Substitutions in a minibinder designed against DecR

The starting design is a 67-residue minibinder that lays one strand alongside a strand of its target, the DNA-binding transcriptional activator DecR from Alphaproteobacteria, and rests a helix against a neighboring target helix. All structures here are computed, and every statement about binding is a prediction drawn from scoring a modeled interface, not a measurement.

Target sequence: MIYQFDETDRSILHALQRDATLSVRALAEQLGQAQSTIWRRLAALEKAELIRKRVALLDPAKLGIGVCVFVQINLRGHSADIRKAFEALVARTPEIMDCFAVTGSFDYTLIVRTGSVEDFEALLMHRILDHDSVANAASHFSLRHVKHETALPL

Starting design: DDDDDDKWVTLRFPMKVSKDKYHTLVLAVKRKDADEVKKKFDRLKGKLDPSTVFIIIVKLSLSLLKQ

Here is the predicted structure of the unmutated complex.
Amino acid sequence: MIYQFDETDRSILHALQRDATLSVRALAEQLGQAQSTIWRRLAALEKAELIRKRVALLDPAKLGIGVCVFVQINLRGHSADIRKAFEALVARTPEIMDCFAVTGSFDYTLIVRTGSVEDFEALLMHRILDHDSVANAASHFSLRHVKHETALPL
Amino acid sequence: DDDDDDKWVTLRFPMKVSKDKYHTLVLAVKRKDADEVKKKFDRLKGKLDPSTVFIIIVKLSLSLLKQ
């Protein structure tokens, strides 16, 4: 279901995507709107769950989690049971930051973050490839994180 | 020909992990370093366990790209 919103709503969402710490007062000032208008619109946007979470974005390299690997997965079969088992593994594995079911020659693409190549290898071999659902994998190490954009192009 | 030495090439190292399970390590190296990395993999494969070969080859490849 696509939420219907106007230009004021769009401006609020655009501003919050860049700085979620903005108060109602700051938003009103930046957008040239009354605080009461911003308050009502923000409350509606939150009730509609267009704003899903407010979290800090951390620097992985400075925190010692600088290994980032793209892992392509093929499962042993196409049954719903096999897919559910794999996705359960993903859900319980905090090092797996993203998991996409994809079209093409692989079933899933994962983004994995660890603190070392050794930690990644252990996770890959003993958690991912050891799982009964997984037939094969291919790993591509990230060399440089060229762009980090979380703001949707509204 | 020397201009091509700085180009990046893709190396693929397929490895059998266990019965019916495979992993392919995909790395980028400079063309001038490709033979060194391939030779290192071939020399270590069969002498060392797969986990150790994996770690050595990844670290070598990443180190050579930092040059």
């Amino acid at each position: 279901m696509i939420y219907q919103f106007d230009e004021t709503d769009r401006s609020i969402l655009h501003a919050l995507q860049r700085d979620a710490t903005l108060s109602v007062r700051a938003l009103a000032e930046q957008l040239g709107q009354a605080q009461s208008t911003i308050w009502r619109r923000l409350a509606a946007l939150e009730k509609a769950e267009l704003i899903r979470k407010r979290v800090a974005l951390l620097d992985p390299a400075k925190l010692g989690i600088g290994v980032c690997v793209f892992v392509q997965i093929n499962l042993r079969g196409h049954s719903a049971d096999i897919r559910k088992a794999f996705e359960a593994l993903v859900a319980r594995t905090p090092e797996i930051m993203d998991c996409f079911a994809v079209t093409g020659s692989f079933d899933y693409t994962l983004i994995v973050r660890t603190g070392s190549v050794e930690d990644f290898e252990a996770l890959l071999m003993h958690r991912i490839l050891d799982h009964d659902s997984v037939a094969n994998a291919a790993s591509h190490f990230s060399l440089r994180h060229v762009k980090h954009e979380t703001a949707l192009p509204l | 020909d020397d201009d091509d030495d700085d180009k990046w090439v893709t190396l693929r190292f397929p490895m059998k992990v266990s019965k019916d399970k495979y992993h392919t390590l995909v790395l980028a190296v400079k063309r001038k370093d490709a033979d060194e990395v391939k030779k290192k993999f071939d020399r270590l494969k069969g002498k060392l366990d797969p986990s150790t070969v994996f770690i050595i080859i990844v670290k070598l490849s990443l180190s050579l790209l930092k040059q």

Residues numbered up to 67 belong to the binder, and all higher numbers cited belong to DecR. In the binder's second strand, Y22, T24 and V26 form backbone hydrogen bonds with target A135, A137 and S139. K21 hydrogen-bonds to the backbone of L129, H131 and V134, H23 sits among L124, L129 and A137 through S139, and L25 meets F141. In the binder's second helix, F54, I55 and V58 cover a patch that includes V117, E121 and F141, while S51 hydrogen-bonds to E121 and K59 forms a salt bridge with E118. Each candidate is made from and compared with the reference, the best design so far.

K21Y+H23M+V26H is predicted to impair binding severely. No reliable pose emerges, so the new contacts are unknown. Removing the hydrogen-bonding side chains of K21 and H23 together may leave the strand poorly anchored.

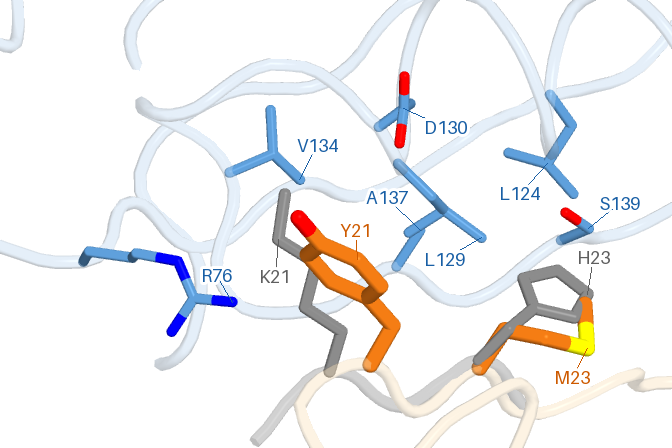
H23M and K21Y near target L124, L129, V134 and S139, with old side chains in gray, new ones in orange and target residues in blue. These views use one predicted model apiece and draw its polar contacts as dashes; some don't hold up in repeat predictions, and the text doesn't count them.

With K21Q+L25E+V26G, predicted affinity decreases sharply, and again the binder cannot be placed with confidence. Plausible costs are the lost lysine charge, a carboxylate where leucine met target F141, and a flexible glycine in the paired strand.

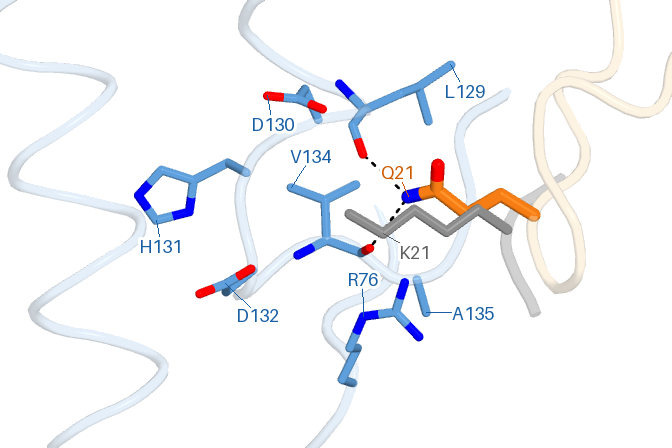
K21Q beside target L129, H131 and V134.

K21L+L25I+S51D is far inferior by the score. L21 still touches target L129 but cannot make the lysine's hydrogen bonds, I25 leaves F141, and Y22 loses its backbone bond to A135. D51 gains a hydrogen bond to H126 but brings a negative charge close to E121, which probably repels it.

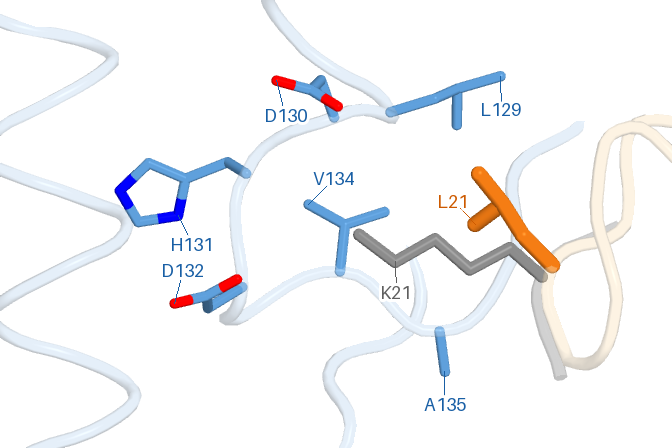
K21L with target L129, H131 and V134.

Y22S+S51G is predicted to improve binding and becomes the reference. S22 keeps the backbone bonds to target A135 and A137, so this pairing does not need the aromatic ring. G51 gives up the hydrogen bond to E121 and only grazes E121 and M125. No new contact explains the gain, although glycine may give the helix room to settle.

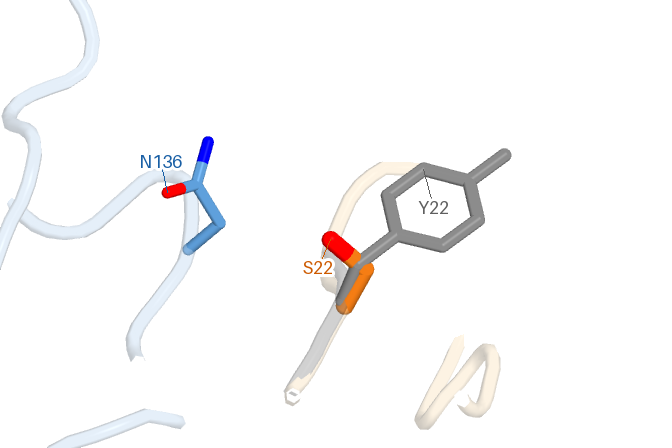
Y22S next to target N136.

Predicted affinity decreases with L25F+V26T+L27N. F25 and T26 keep their predecessors' partners, but N27 loses a marginal contact with target F141. Elsewhere, W8 comes off L143 and T24 off A138, which suggests a small shift in how the sheet sits.

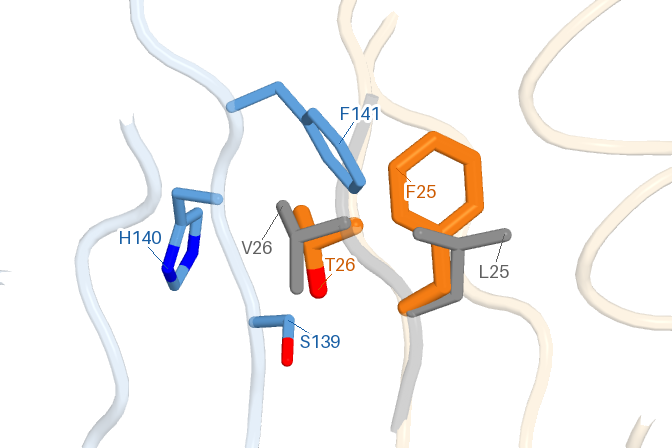
V26T and L25F against target S139, H140 and F141.

The candidate S22G+F54H is predicted to impair binding greatly. G22 retains the strand pairing and adds a backbone hydrogen bond to target N136. However, where F54 contacted F120, E121, L124, M125 and F141, the more polar histidine merely brushes E121. Poor coverage of this largely nonpolar patch is a likely cause, though glycine may also loosen the strand.

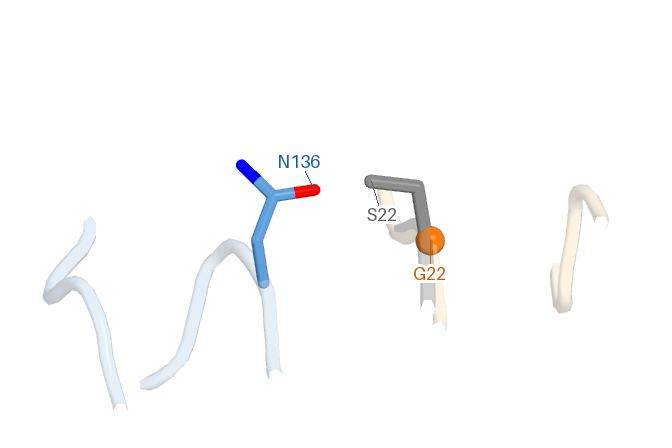
S22G next to target N136.

K21V+A28L+P50N is inferior by the score. V21 stays against target L129 but lacks the hydrogen bonds to L129, H131 and V134, and N50 loses a faint contact with M125. The firmer contact of L28 with L143 apparently does not compensate.

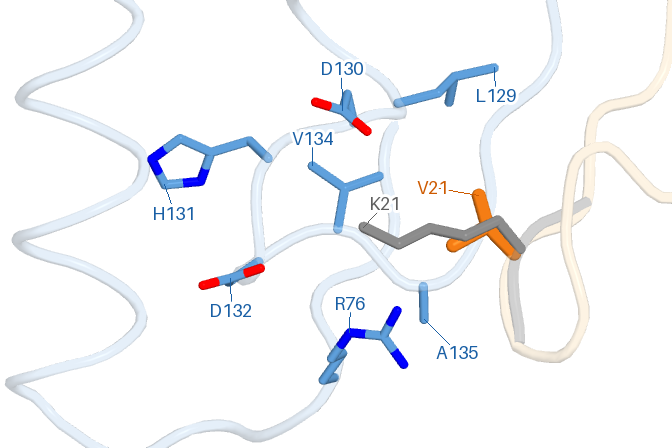
K21V facing target L129, H131 and V134.

L48E+V58T leaves predicted affinity essentially unchanged, and the reference stands. Loop position 48 has no persistent target contact as either residue. Threonine, similar in shape to valine, rests on the same target residues, V117 and F141.

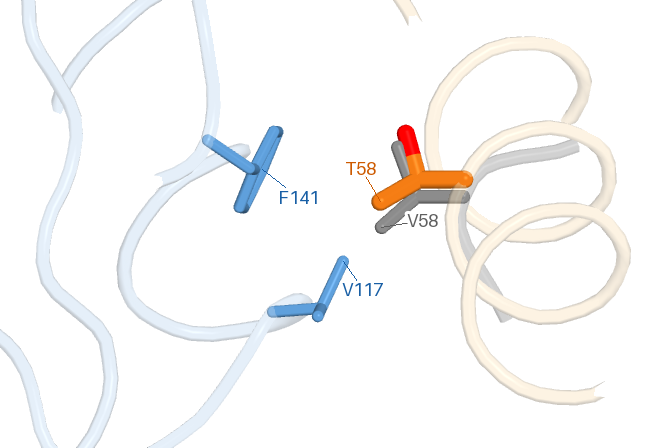
V58T with target V117 and F141.

L27I+L62K is likewise about level with the reference by the score and is not kept. Light contacts of position 27 with target F141 and position 62 with L143 disappear, as does the contact of L65 with L143. These peripheral interactions seem to contribute little.

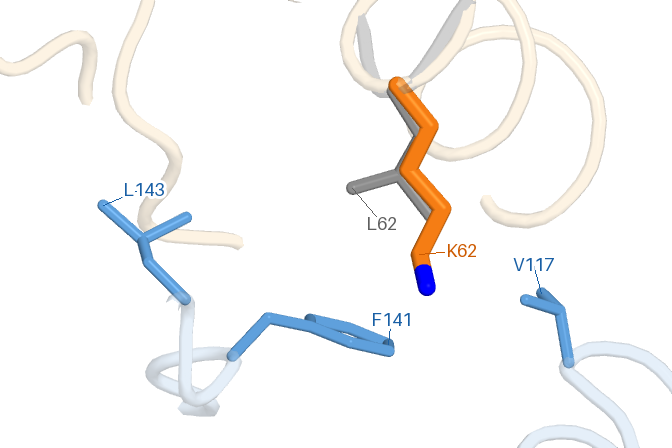
L62K near target V117, F141 and L143.

With D3E+F54L+I55V, predicted affinity increases, and all three substitutions are carried forward. E3 makes no lasting target contact, and V55 keeps the isoleucine's contacts with V117, E118 and E121. L54 retains only E121 among the phenylalanine's partners, and binder D49 now lies near the like-charged E121. The contacts therefore do not explain the gain, though smaller aliphatic side chains may fit more easily between the helices.

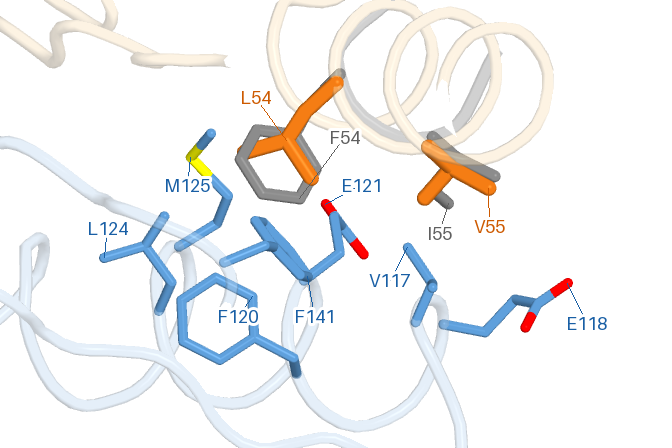
F54L and I55V against target V117, E118, F120, E121, L124, M125 and F141.

K21N+V26T is predicted to impair binding. N21 hydrogen-bonds to the backbone of target L129 but no longer to H131 or V134, while T26 preserves the valine's contacts. Asparagine probably lacks the reach and charge that suit lysine to a cluster of backbone carbonyls. New contacts of V17 with L129 and D20 with R76 do not make up the difference.

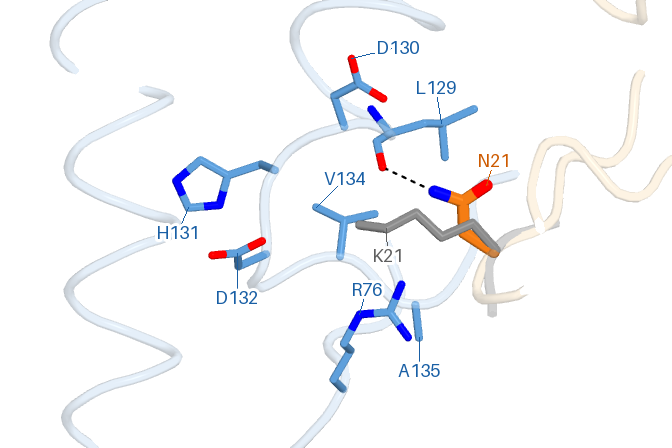
K21N with target R76, L129, H131 and V134.

V26A+V58M is inferior to the reference by the score. A26 still pairs with target S139 and touches H140, and M58 still meets V117 and F141, so the contacts offer no clear cause. Alanine's weaker strand preference or methionine's extra length could be responsible.

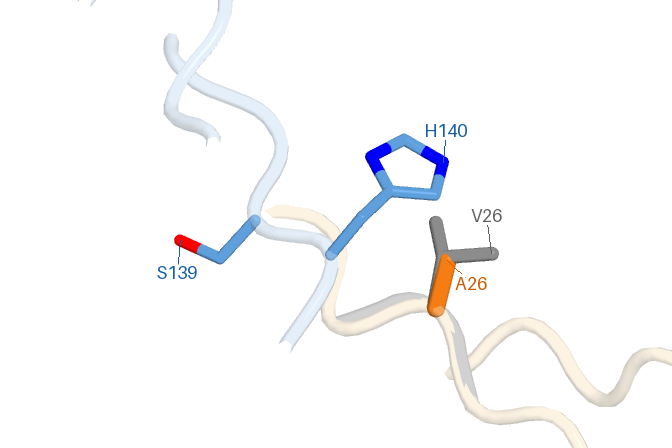
V26A beside target S139 and H140.

For V55F+K59Y, predicted affinity decreases. F55 keeps target V117 and E118 but loses E121. Y59 lies against V117 and E118 and replaces the salt bridge to E118 with a hydrogen bond. This acidic stretch may prefer a compact side chain and a positive charge to two aromatic rings.

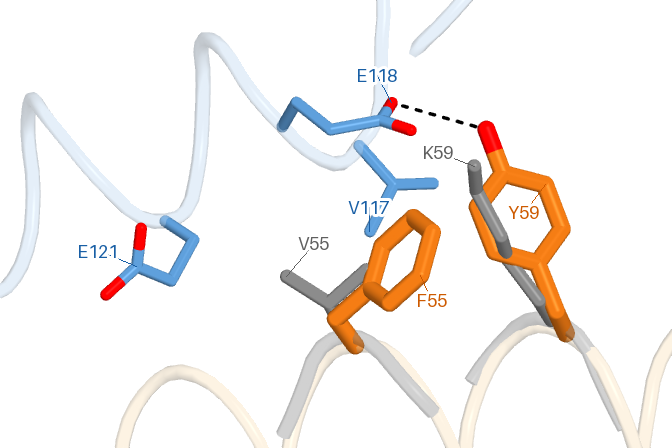
V55F and K59Y facing target V117, E118 and E121.

T24R+L27E is predicted to impair binding severely, and no dependable pose is obtained. In the reference, T24 pairs with target A137 and S139 and rests on A138, while L27 has no steady partner. Long charged residues here may disturb the strand or the binder's own fold.

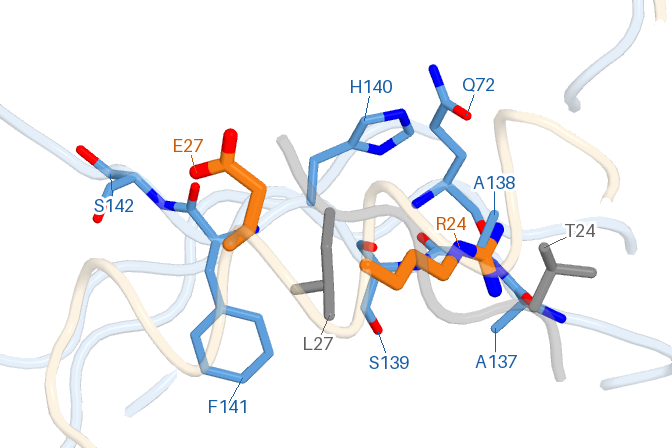
T24R and L27E, laid onto the reference pose, near target Q72 and A137 through S142.

W8L+V58T is superior by the score and becomes the reference. L8, in the binder's first strand, gives up the tryptophan's contact with target L143, while T58 stays on V117 and F141. The earlier neutral result for L48E+V58T hints at a role for W8L, but the background differs and the contacts do not account for the gain.

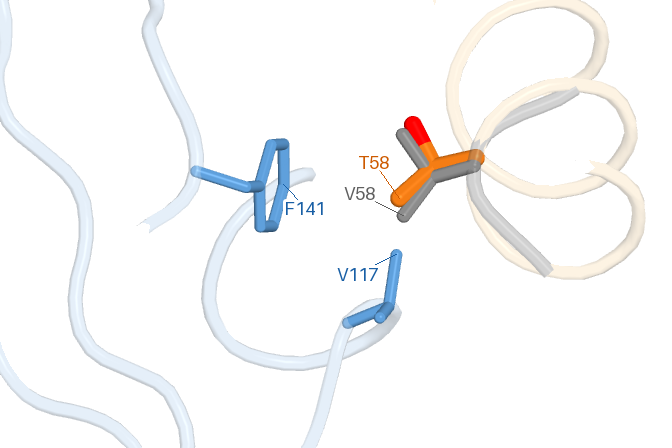
V58T against target V117 and F141.

Predicted affinity decreases steeply with V26A+L54D. A26 keeps its contacts with target S139 and H140, whereas D54 places a carboxylate against E121 where leucine was uncharged. V26A also appeared in a milder loss, so charge repulsion and burial at position 54 are the likelier main cause.

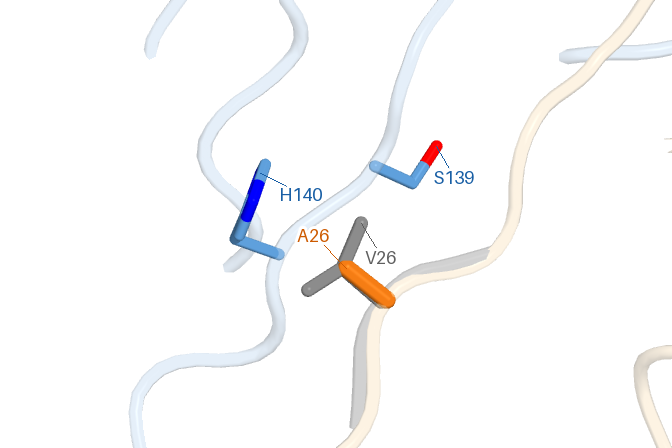
V26A with target S139 and H140.

V26R+L27P is predicted to impair binding. R26 maintains the pairing with target S139 and adds a hydrogen bond to H140, while P27 loses a slight contact with F141. Proline lacks a backbone amide hydrogen and fits strands poorly, which may outweigh the added bond.

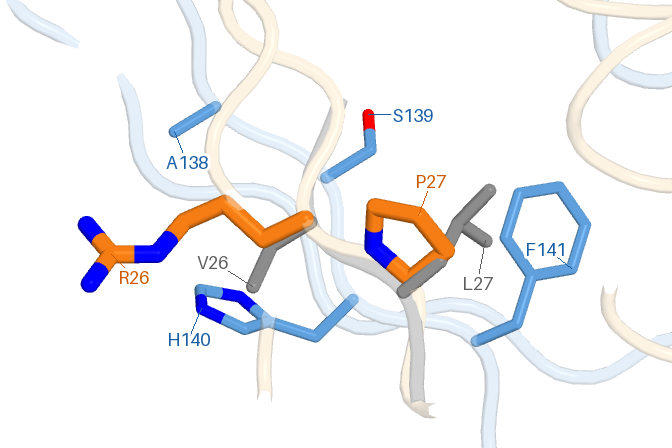
V26R and L27P along target A138 through F141.

T24L+T52L makes no appreciable difference to predicted binding and is not retained. L24 keeps the backbone bonds to target A137 and S139 and the contact with A138, suggesting that the threonine hydroxyl is dispensable. Position 52 only skims E121 in either form.

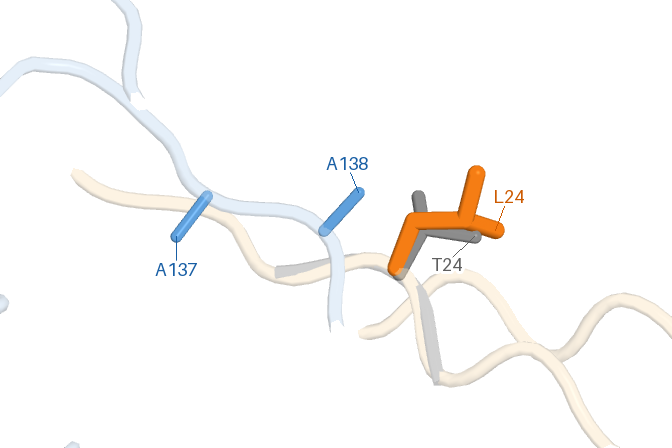
T24L beside target A137 and A138.

By the score, S22A+P50R+G51A is far inferior. A22 preserves the strand pairing, R50 loses the proline's light contact with target M125, and A51 now presses on E121. The added methyl group may crowd the helices, or losing proline may alter the start of the binder helix, but the effects cannot be separated.

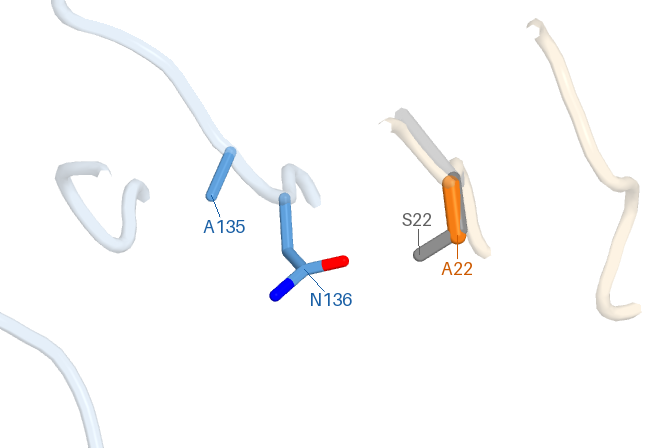
S22A near target A135 and N136.

The best design overall carries D3E+W8L+Y22S+S51G+F54L+I55V+V58T. Its predicted affinity is far above that of the starting design, and its interface is modeled with confidence.

Final design: DDEDDDKLVTLRFPMKVSKDKSHTLVLAVKRKDADEVKKKFDRLKGKLDPGTVLVIITKLSLSLLKQ

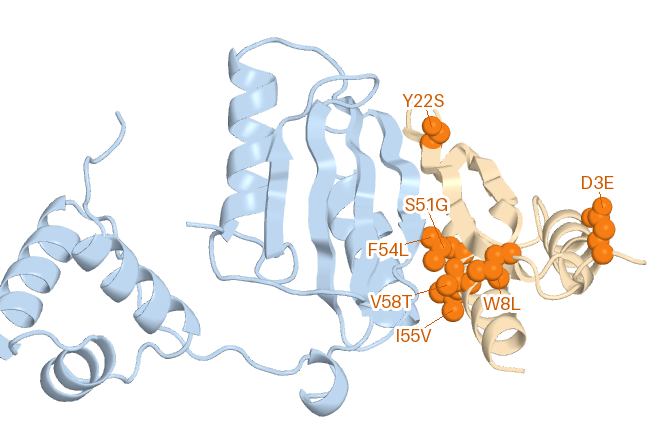
The final complex, with DecR in pale blue, the binder in pale orange and the side chains that differ from the start as orange spheres.

The predictions favor a binder whose positions 22, 24 and 26 pair through their backbone with DecR A135, A137 and S139. Serine suits 22, threonine or leucine serves at 24, and valine is the safest choice at 26. They favor lysine at 21 to reach the target backbone at L129, H131 and V134, with H23 kept near L124 and S139 and L25 on F141. On the helix, they favor glycine at 51, compact aliphatic residues at 54 and 55, valine or threonine at 58, and lysine at 59 opposite target E118. Since every candidate combines substitutions, these preferences are inferences. On the same basis, the predictions disfavor replacing K21, putting acidic residues at 51 or 54 beside target E121, histidine at 54, aromatic rings at 55 and 59 together, and proline or new charges in positions 24 to 27 of the pairing strand.